Changing a nanobody's side chains against a pentacotripeptide-repeat protein

The target is the pentacotripeptide-repeat region of a PRORP domain-containing protein from fabids.

Target sequence: MVLNSMAEHGISPTMVHYACVVDLLGRTGHLNEGYDIIKNLPCKPSMSILESLLGACSAHGNVELAEKLCGMMIETDPEKAGPYVMLSNIYNASERWIDAGRVRSNLEGRELRKDPGFSALLVD

Starting nanobody, numbered sequentially along the chain: EVQLLESGGGLVQAGDSLRLSCAASGRTFDTGTRGWFRQAPGKEREFVAAILWLLGITYYADSVKGRFTISRDNAKNTVYLQMNSLKPEDTAIYYCAARGTGRGLSPYDPADYAYWGQGTQVTVSS

Computed backbone of the complex, before any changes:
Amino acid sequence: MVLNSMAEHGISPTMVHYACVVDLLGRTGHLNEGYDIIKNLPCKPSMSILESLLGACSAHGNVELAEKLCGMMIETDPEKAGPYVMLSNIYNASERWIDAGRVRSNLEGRELRKDPGFSALLVD
Amino acid sequence: EVQLLESGGGLVQAGDSLRLSCAASGRTFDTGTRGWFRQAPGKEREFVAAILWLLGITYYADSVKGRFTISRDNAKNTVYLQMNSLKPEDTAIYYCAARGTGRGLSPYDPADYAYWGQGTQVTVSS
């Protein structure tokens, strides 16, 4: 709605305006519409846009979409632990203990593979 | 360098099932996404499905959701596409693709995939 009005008045949407629209859609429970915007962005979405919709998905109990957003965040910056922790929390809240454990094991495995010599020195 | 080899294509009738395989050889990235794309004659290559290799998180085109299932076998470094309830509009060359680490956010965009197989033909007759 807002994006269409801006275009009608000759104003080009910016990433800030996309972020506002995604946030509004998330807060009003229009989660799939927010995700559609993210899928069709003309450039890479910021982590803040992904985090905004992720928060809404968690609040509304949409585990499937939350899972997909976490996957996209991991693909953007695999070195950040935050998305792995959020995904583990989502799985734990859904009593999916095995999936939560798998996420943790993958994070730990990545750290070991990245710095195998240091990991070997840290193990007693 | 990743090398991808598709197999399992063929001619089937509408309503049938078919399973595609894509074996990867060479060095693979820890967090790379594997995907399937398809191209019908005279059309652009379109997204079908993707799987985040390490975590198994899956993504599907709306047109195949519920009918196609992407999966992986870590030991064989192979990704599969199980295609059920096939329709004539599924007729295309199916390509396997792999992303490099940190290539971007969209599993849907073919421009974000660095490695491609040569494709396997799937033909679904009425």
């Amino acid at each position: 709605m807002v994006l269409n009005s801006m275009a009608e008045h000759g104003i080009s949407p910016t990433m800030v305006h996309y972020a506002c629209v995604v946030d509004l859609l998330g807060r009003t429970g229009h989660l799939n519409e927010g995700y559609d915007i993210i899928k069709n962005l003309p450039c890479k979405p910021s982590m803040s846009i992904l985090e905004s919709l992720l928060g809404a998905c968690s609040a509304h109990g949409n585990v499937e979409l939350a899972e997909k957003l976490c996957g996209m965040m991991i693909e953007t910056d695999p070195e950040k632990a935050g998305p792995y922790v959020m995904l583990s929390n989502i799985y734990n809240a859904s009593e999916r203990w095995i999936d939560a454990g798998r996420v943790r094991s993958n994070l730990e495995g990545r750290e070991l593979r990245k710095d195998p010599g240091f990991s070997a020195l840290l193990v007693d | 360098e990743v090398q991808l080899l598709e197999s399992g294509g063929g001619l089937v009738q509408a309503g049938d099932s078919l399973r595609l395989s894509c074996a990867a050889s060479g060095r693979t990235f820890d967090t790379g996404t594997r995907g399937w794309f398809r191209q019908a004659p005279g059309k652009e290559r379109e997204f079908v499905a993707a799987i985040l290799w390490l975590l198994g998180i899956t993504y599907y085109a709306d047109s195949v959701k519920g009918r196609f299932t992407i999966s992986r076998d870590n030991a064989k470094n192979t990704v599969y596409l199980q295609m059920n309830s096939l329709k004539p509009e599924d007729t295309a060359i199916y390509y396997c693709a792999a992303r490099g680490t940190g290539r971007g956010l969209s599993p849907y965009d073919p421009a974000d995939y660095a490695y491609w197989g040569q494709g396997t033909q799937v033909t679904v007759s009425s």

All structures and binding outcomes here are computed predictions, and none comes from an experiment.

The first step changes the nanobody's Leu55 to valine (Leu55Val, in CDR2), and predicted affinity falls. Leu55 rests against the target's Tyr84, Val103 and Asn106, while its backbone hydrogen-bonds to Arg102. The variant has no reliable modelled pose, but valine, shorter and branched nearer the backbone, may fit this patch poorly. The starting design remains the incumbent, the best so far.

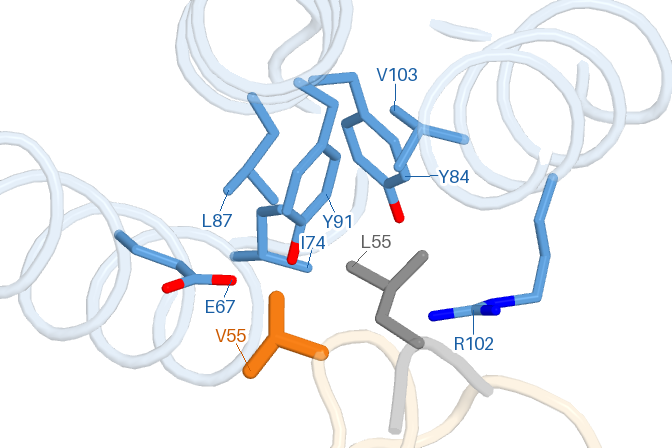
Leu55Val near the target's Tyr84, Arg102 and Val103, with the old side chain gray, the new one orange and target residues blue. Dashes in these pictures mark polar contacts in a single prediction; the text counts only contacts that most of the models share.

Tyr108Lys, in CDR3, comes out behind in the prediction. The tyrosine hydrogen-bonds to the target's Tyr35 and lies against its Lys39. Lysine gives up the ring and could bring two positive charges together, a plausible cause, although the variant cannot be placed with confidence.

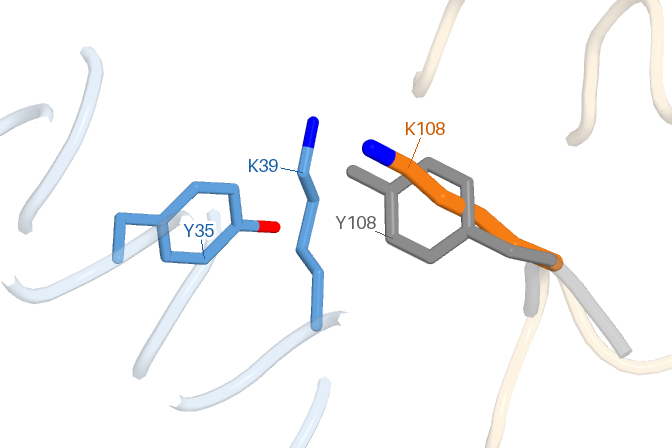
Tyr108Lys overlaid on the incumbent's pose, beside the target's Tyr35 and Lys39.

Together, Thr33Gly in CDR1, Leu54Arg in CDR2 and Gly104Lys in CDR3 are expected to hurt. Thr33 hydrogen-bonds to the target's Glu75, Leu54 leans on its Arg110, and Gly104 grazes its Lys44 and Glu75. The changes remove a hydroxyl and add positive charges near basic target residues. Any of these could matter, and no dependable pose emerges.

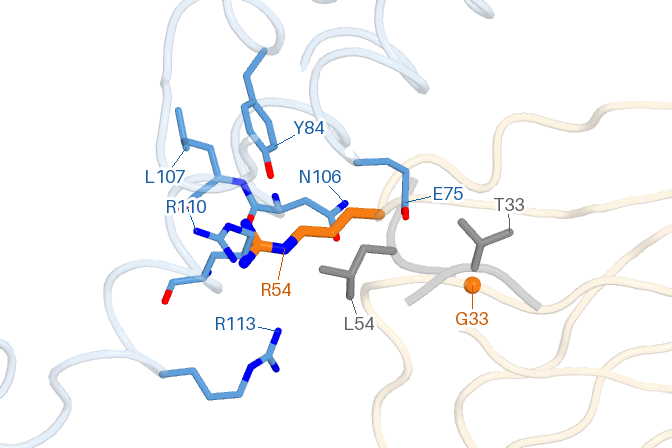
Leu54Arg and Thr33Gly overlaid on the incumbent's pose, with the target's Glu75, Asn106 and Arg110.

With Gly56Pro, in CDR2, predicted affinity drops and the binding pose becomes uncertain. Gly56 has no lasting contact with the target, so contacts do not explain this. Proline restricts the backbone and might distort the loop that carries Leu55.

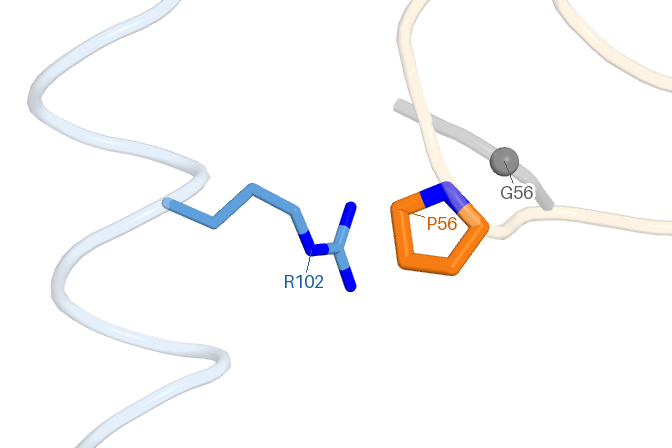
Gly56Pro overlaid on the incumbent's pose, near the target's Arg102.

Thr33Glu also trails the incumbent in the prediction. It replaces a hydrogen-bond donor to the target's Glu75 with a second carboxylate. Repulsion is a reasonable inference, though there is no trustworthy pose to show it.

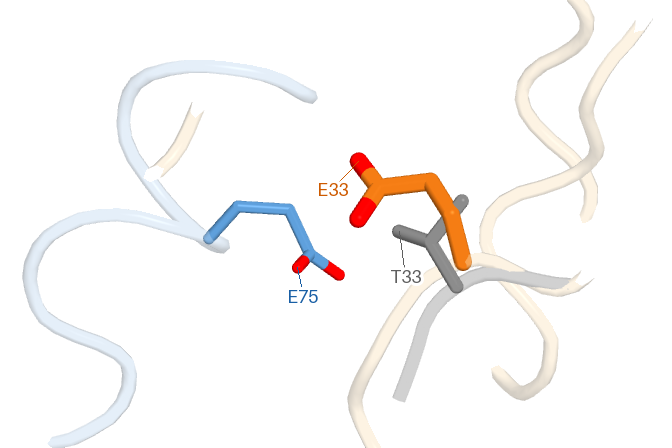
Thr33Glu overlaid on the incumbent's pose, next to the target's Glu75.

The next step combines Thr33Ser, Ile57Leu in CDR2 and Tyr108Gln, and predicted affinity falls. Serine keeps a hydroxyl that might reach the target's Glu75, and leucine reshapes a side chain that only brushes its Glu67, Lys68, Gly71 and Leu87. Glutamine removes the ring beside the target's Lys39. The new contacts are unresolved, and no single change can be blamed.

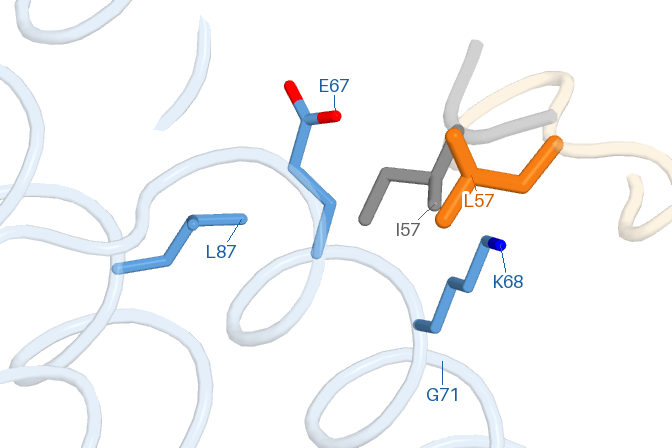
Ile57Leu among the target's Glu67, Lys68, Gly71 and Leu87.

Leu54Trp, Gly56Tyr and, in CDR3, Leu105Phe jointly come out behind in the prediction. The two leucines rest on the target's Arg110 and Lys44 respectively, while Gly56 has no steady partner. Three added aromatic side chains may crowd the interface or reshape the loops, but the model finds no convincing placement.

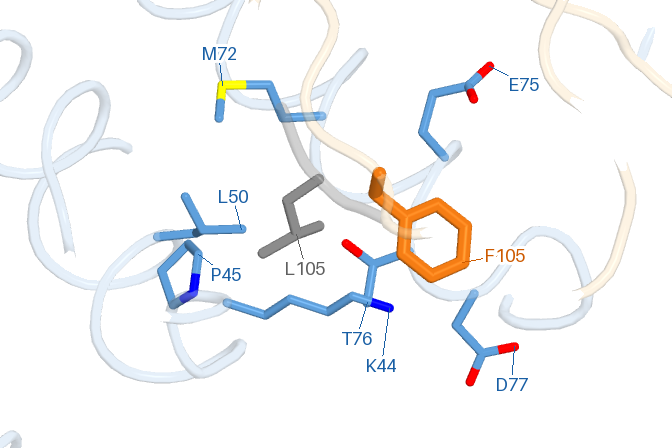
Leu105Phe overlaid on the incumbent's pose, near the target's Lys44, Pro45, Met72 and Thr76.

Ile57Glu is expected to weaken binding. The isoleucine lightly touches a mixed patch of the target: Glu67, Lys68, Gly71 and Leu87. A carboxylate might pair with Lys68, but it would also sit near an acid and a hydrophobic side chain. Those costs may dominate, though the pose is too uncertain to tell.

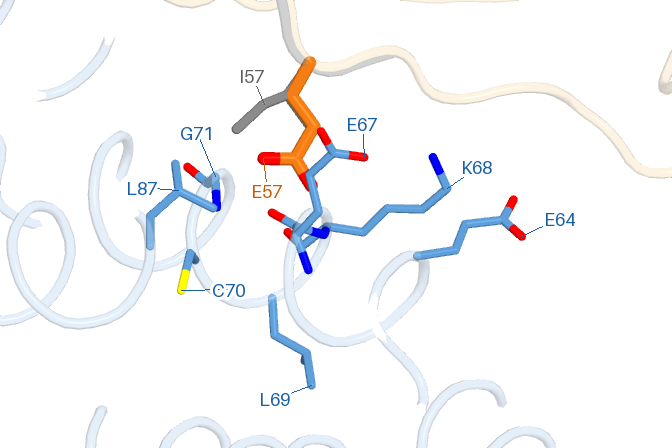
Ile57Glu overlaid on the incumbent's pose, near the target's Glu67, Lys68 and Leu87.

Predicted affinity falls for the combination of Thr33Lys with the CDR3 changes Pro107Tyr and Tyr108Glu. On paper, Lys33 could pair with the target's Glu75 and Glu108 with its Lys39, yet no reliable complex results. The variant gives up Thr33's hydroxyl, Tyr108's ring and a proline that skims the target's Met72. Complementary charges alone do not guarantee a fit.

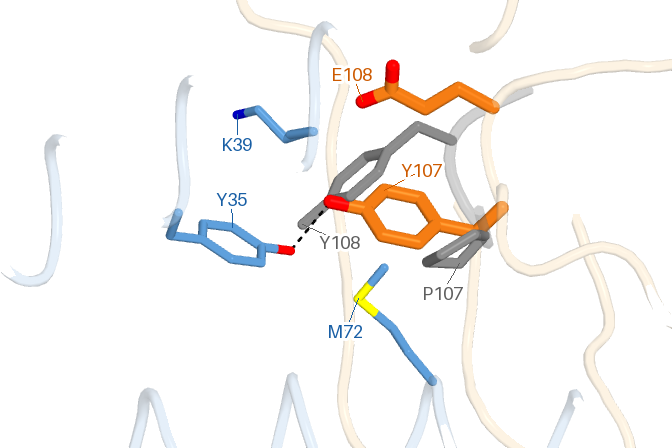
Tyr108Glu and Pro107Tyr with the target's Tyr35, Lys39 and Met72.

Asp30Glu and Gly32Gln in CDR1, made with Thr101Ile in CDR3, are expected to hurt. Gly32 just reaches the target's Glu75, and the other two make no steady contact. The variant's placement is unclear, and the old contacts offer little explanation.

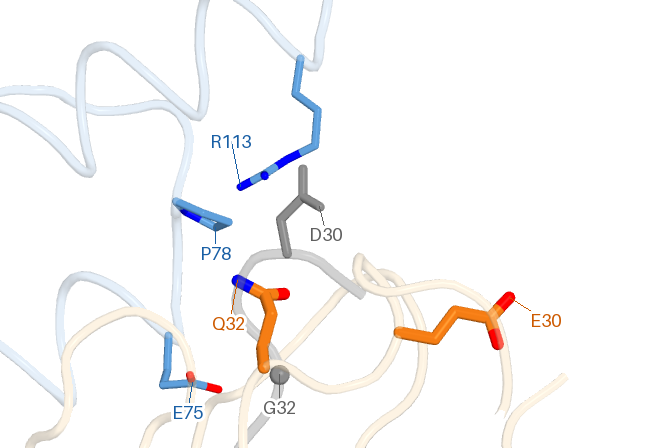
Gly32Gln and Asp30Glu overlaid on the incumbent's pose, with the target's Glu75, Pro78 and Arg113.

Tyr108Trp comes out far ahead in the prediction. The hydrogen bond to the target's Tyr35 disappears, but tryptophan keeps the contact with its Lys39 and adds one with its Met72. Elsewhere, the nanobody's Pro107 settles against Met72 and its Asp112 forms a salt bridge with Lys44. Since lysine, glutamine and glutamate at 108 all appear in poorer variants, a broad aromatic surface seems to matter more here than the hydrogen bond. This design becomes the incumbent, and Trp108 is carried forward.

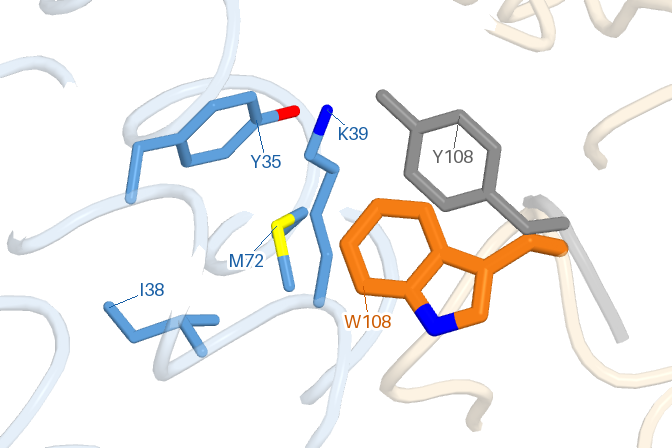
Tyr108Trp beside the target's Tyr35, Ile38, Lys39 and Met72.

Leu55Glu, with Arg103Lys and Gly104Leu in CDR3, lowers predicted affinity sharply. The pose shifts. Glu55 only grazes the target's Arg102, losing leucine's backbone hydrogen bond to it and the packing on Val103 and Asn106. The nanobody's Arg103 hydrogen-bonds to the target's Thr76 backbone and pairs with its Asp77, whereas Lys103 merely brushes Glu75. Leu104 gains packing on the target's Pro45 and Met72, apparently too little to offset these losses.

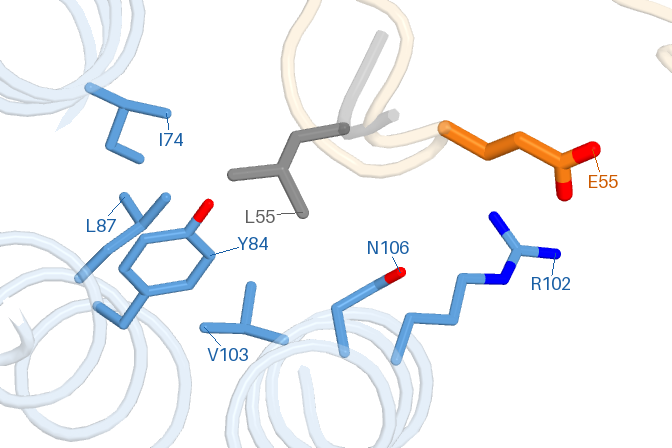
Leu55Glu near the target's Ile74, Arg102, Val103 and Asn106.

Ile57Phe comes out behind the incumbent in the prediction. Isoleucine now sits against the target's Glu67 and Lys68; phenylalanine keeps Glu67 and trades Lys68 for Gly71 and Leu87. The nanobody's Leu105 gains contacts with Leu50 and Met72, but its Tyr59 loses a hydrogen bond to the Met72 backbone. The ring may nudge CDR2 out of position, so that added packing costs an existing bond.

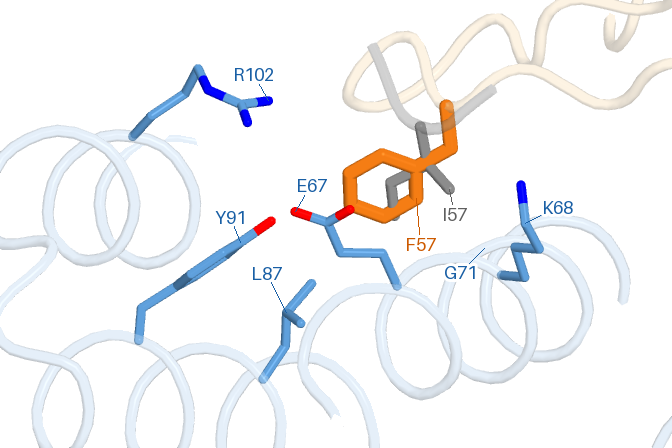
Ile57Phe among the target's Glu67, Lys68, Gly71 and Leu87.

Asp30Glu, combined with Leu52Asn and Tyr59Lys in CDR2, is expected to hurt greatly. In the incumbent, Asp30 forms a salt bridge with the target's Arg113 and Leu52 rests on its Glu75. Tyr59 lies against the target's Lys68 and Met72 and hydrogen-bonds to both backbones. Replacing that tyrosine looks costly, but the step neither isolates it nor yields a credible pose.

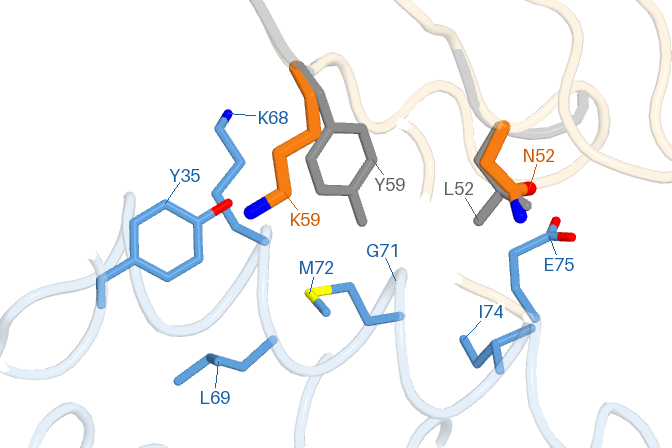
Tyr59Lys and Leu52Asn overlaid on the incumbent's pose, with the target's Lys68, Met72 and Glu75.

With Arg103Leu alone, predicted affinity falls steeply and the complex can no longer be modelled confidently. Leucine can supply neither arginine's hydrogen bond to the target's Thr76 backbone nor its salt bridge with Asp77. The poor result of the earlier lysine-containing variant hints that arginine's reach and guanidinium group matter beyond charge.

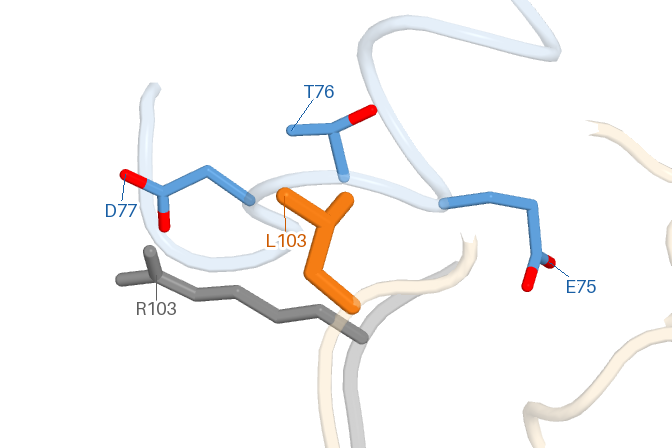
Arg103Leu overlaid on the incumbent's pose, near the target's Glu75, Thr76 and Asp77.

A step joining Leu55Ile, Arg103Ile and, in CDR3, Ser106His lands far behind in the prediction. Isoleucine alters the shape that fits the target's Val103 and Asn106, and at nanobody position 103 it removes the polar links to Thr76 and Asp77. Ser106 only skims the target's Pro45. No firm pose is found; losing the arginine could be enough, so the other changes are hard to judge.

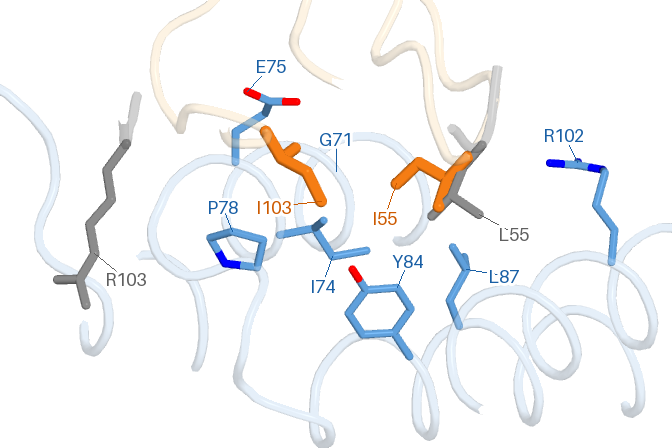
Leu55Ile and Arg103Ile overlaid on the incumbent's pose, with the target's Ile74, Glu75, Tyr84 and Arg102.

Pro107Tyr, now on its own, brings a large fall in predicted affinity. Tyrosine keeps proline's contact with the target's Met72 and adds a hydrogen bond to its Tyr35. The nanobody's Leu54 also gains packing on Tyr84, and its Arg103 a backbone hydrogen bond to Lys44. These gains do not explain the result. Proline's rigidity may help hold CDR3 in shape.

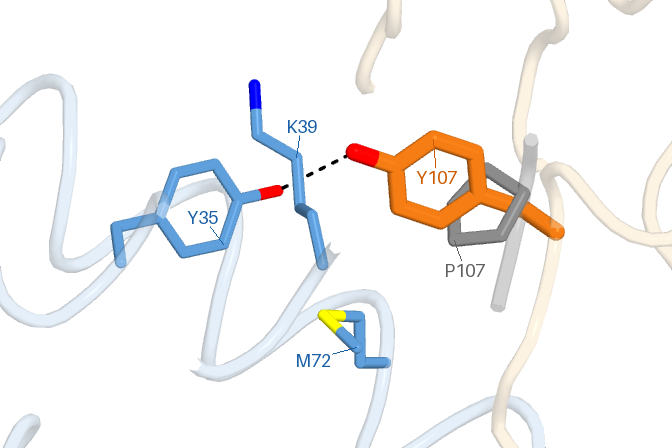
Pro107Tyr beside the target's Tyr35, Lys39 and Met72.

Thr31Arg in CDR1, Leu54Gln and Leu105Gly together raise predicted affinity. Thr31 rests on the target's Pro78, whereas Arg31 finds no steady partner. Position 54 stays peripheral, brushing the target's Arg102 and Asn106 instead of Asn106 and Arg110. Gly105 gives up leucine's packing on Pro45 and Thr76 for light touches there and on Met72 and Glu75, while the nanobody's Leu55 gains contact with Ile74. Less bulk may let the loops seat better, but no one change can take the credit. All three are kept.

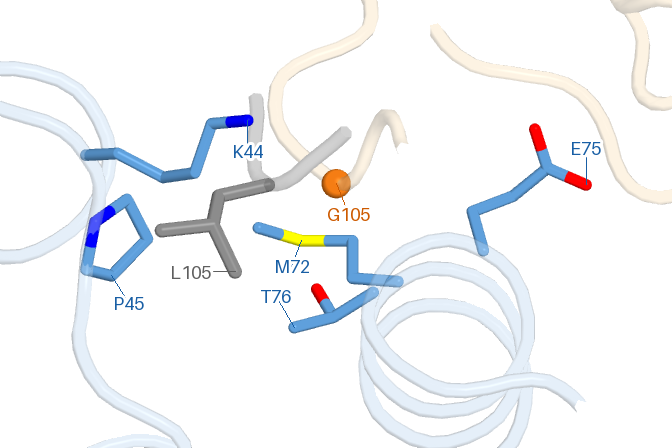
Leu105Gly near the target's Lys44, Pro45, Met72, Glu75 and Thr76.

The best design overall carries Thr31Arg, Leu54Gln, Leu105Gly and Tyr108Trp. It has a confidently modelled interface and comes out far ahead of the start in the prediction.

Final nanobody: EVQLLESGGGLVQAGDSLRLSCAASGRTFDRGTRGWFRQAPGKEREFVAAILWQLGITYYADSVKGRFTISRDNAKNTVYLQMNSLKPEDTAIYYCAARGTGRGGSPWDPADYAYWGQGTQVTVSS

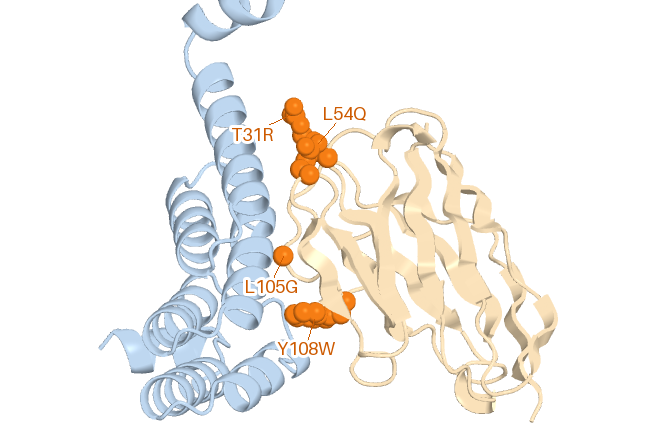
The whole final complex, with the target pale blue, the nanobody pale orange and the side chains that differ from the start as orange spheres.

The predictions favor a binder that grips the target's helical stretch from Glu67 to Thr76. The target's Glu75 takes a hydrogen bond from Thr33, a salt bridge from Arg99, packing from Leu52 and a backbone hydrogen bond from Gly104. Its Lys68 and Met72 hold Tyr59, and Lys68 also bonds to the backbone of Thr58.

On one side, the predictions favor leucine at nanobody position 55, against the target's Ile74, Val103 and Asn106, with glycine at 56 and isoleucine at 57. On the other, they favor a large aromatic at 108, spanning the target's Lys39 and Met72, with proline before it. The framework's Asp62 and CDR3's Asp112 pair with the target's Lys39 and Lys44. Arginine is preferred at nanobody position 103, although in the final model it packs on Thr76 without its earlier salt bridge. Glutamine at 54 and glycine at 105 are supported only jointly with Arg31.

The predictions argue against an acid at nanobody position 33 or 57, a shorter side chain at 55, proline at 56, leucine at 103, lysine at 108, and aromatic rings at 57 or 107, even when those rings add contacts.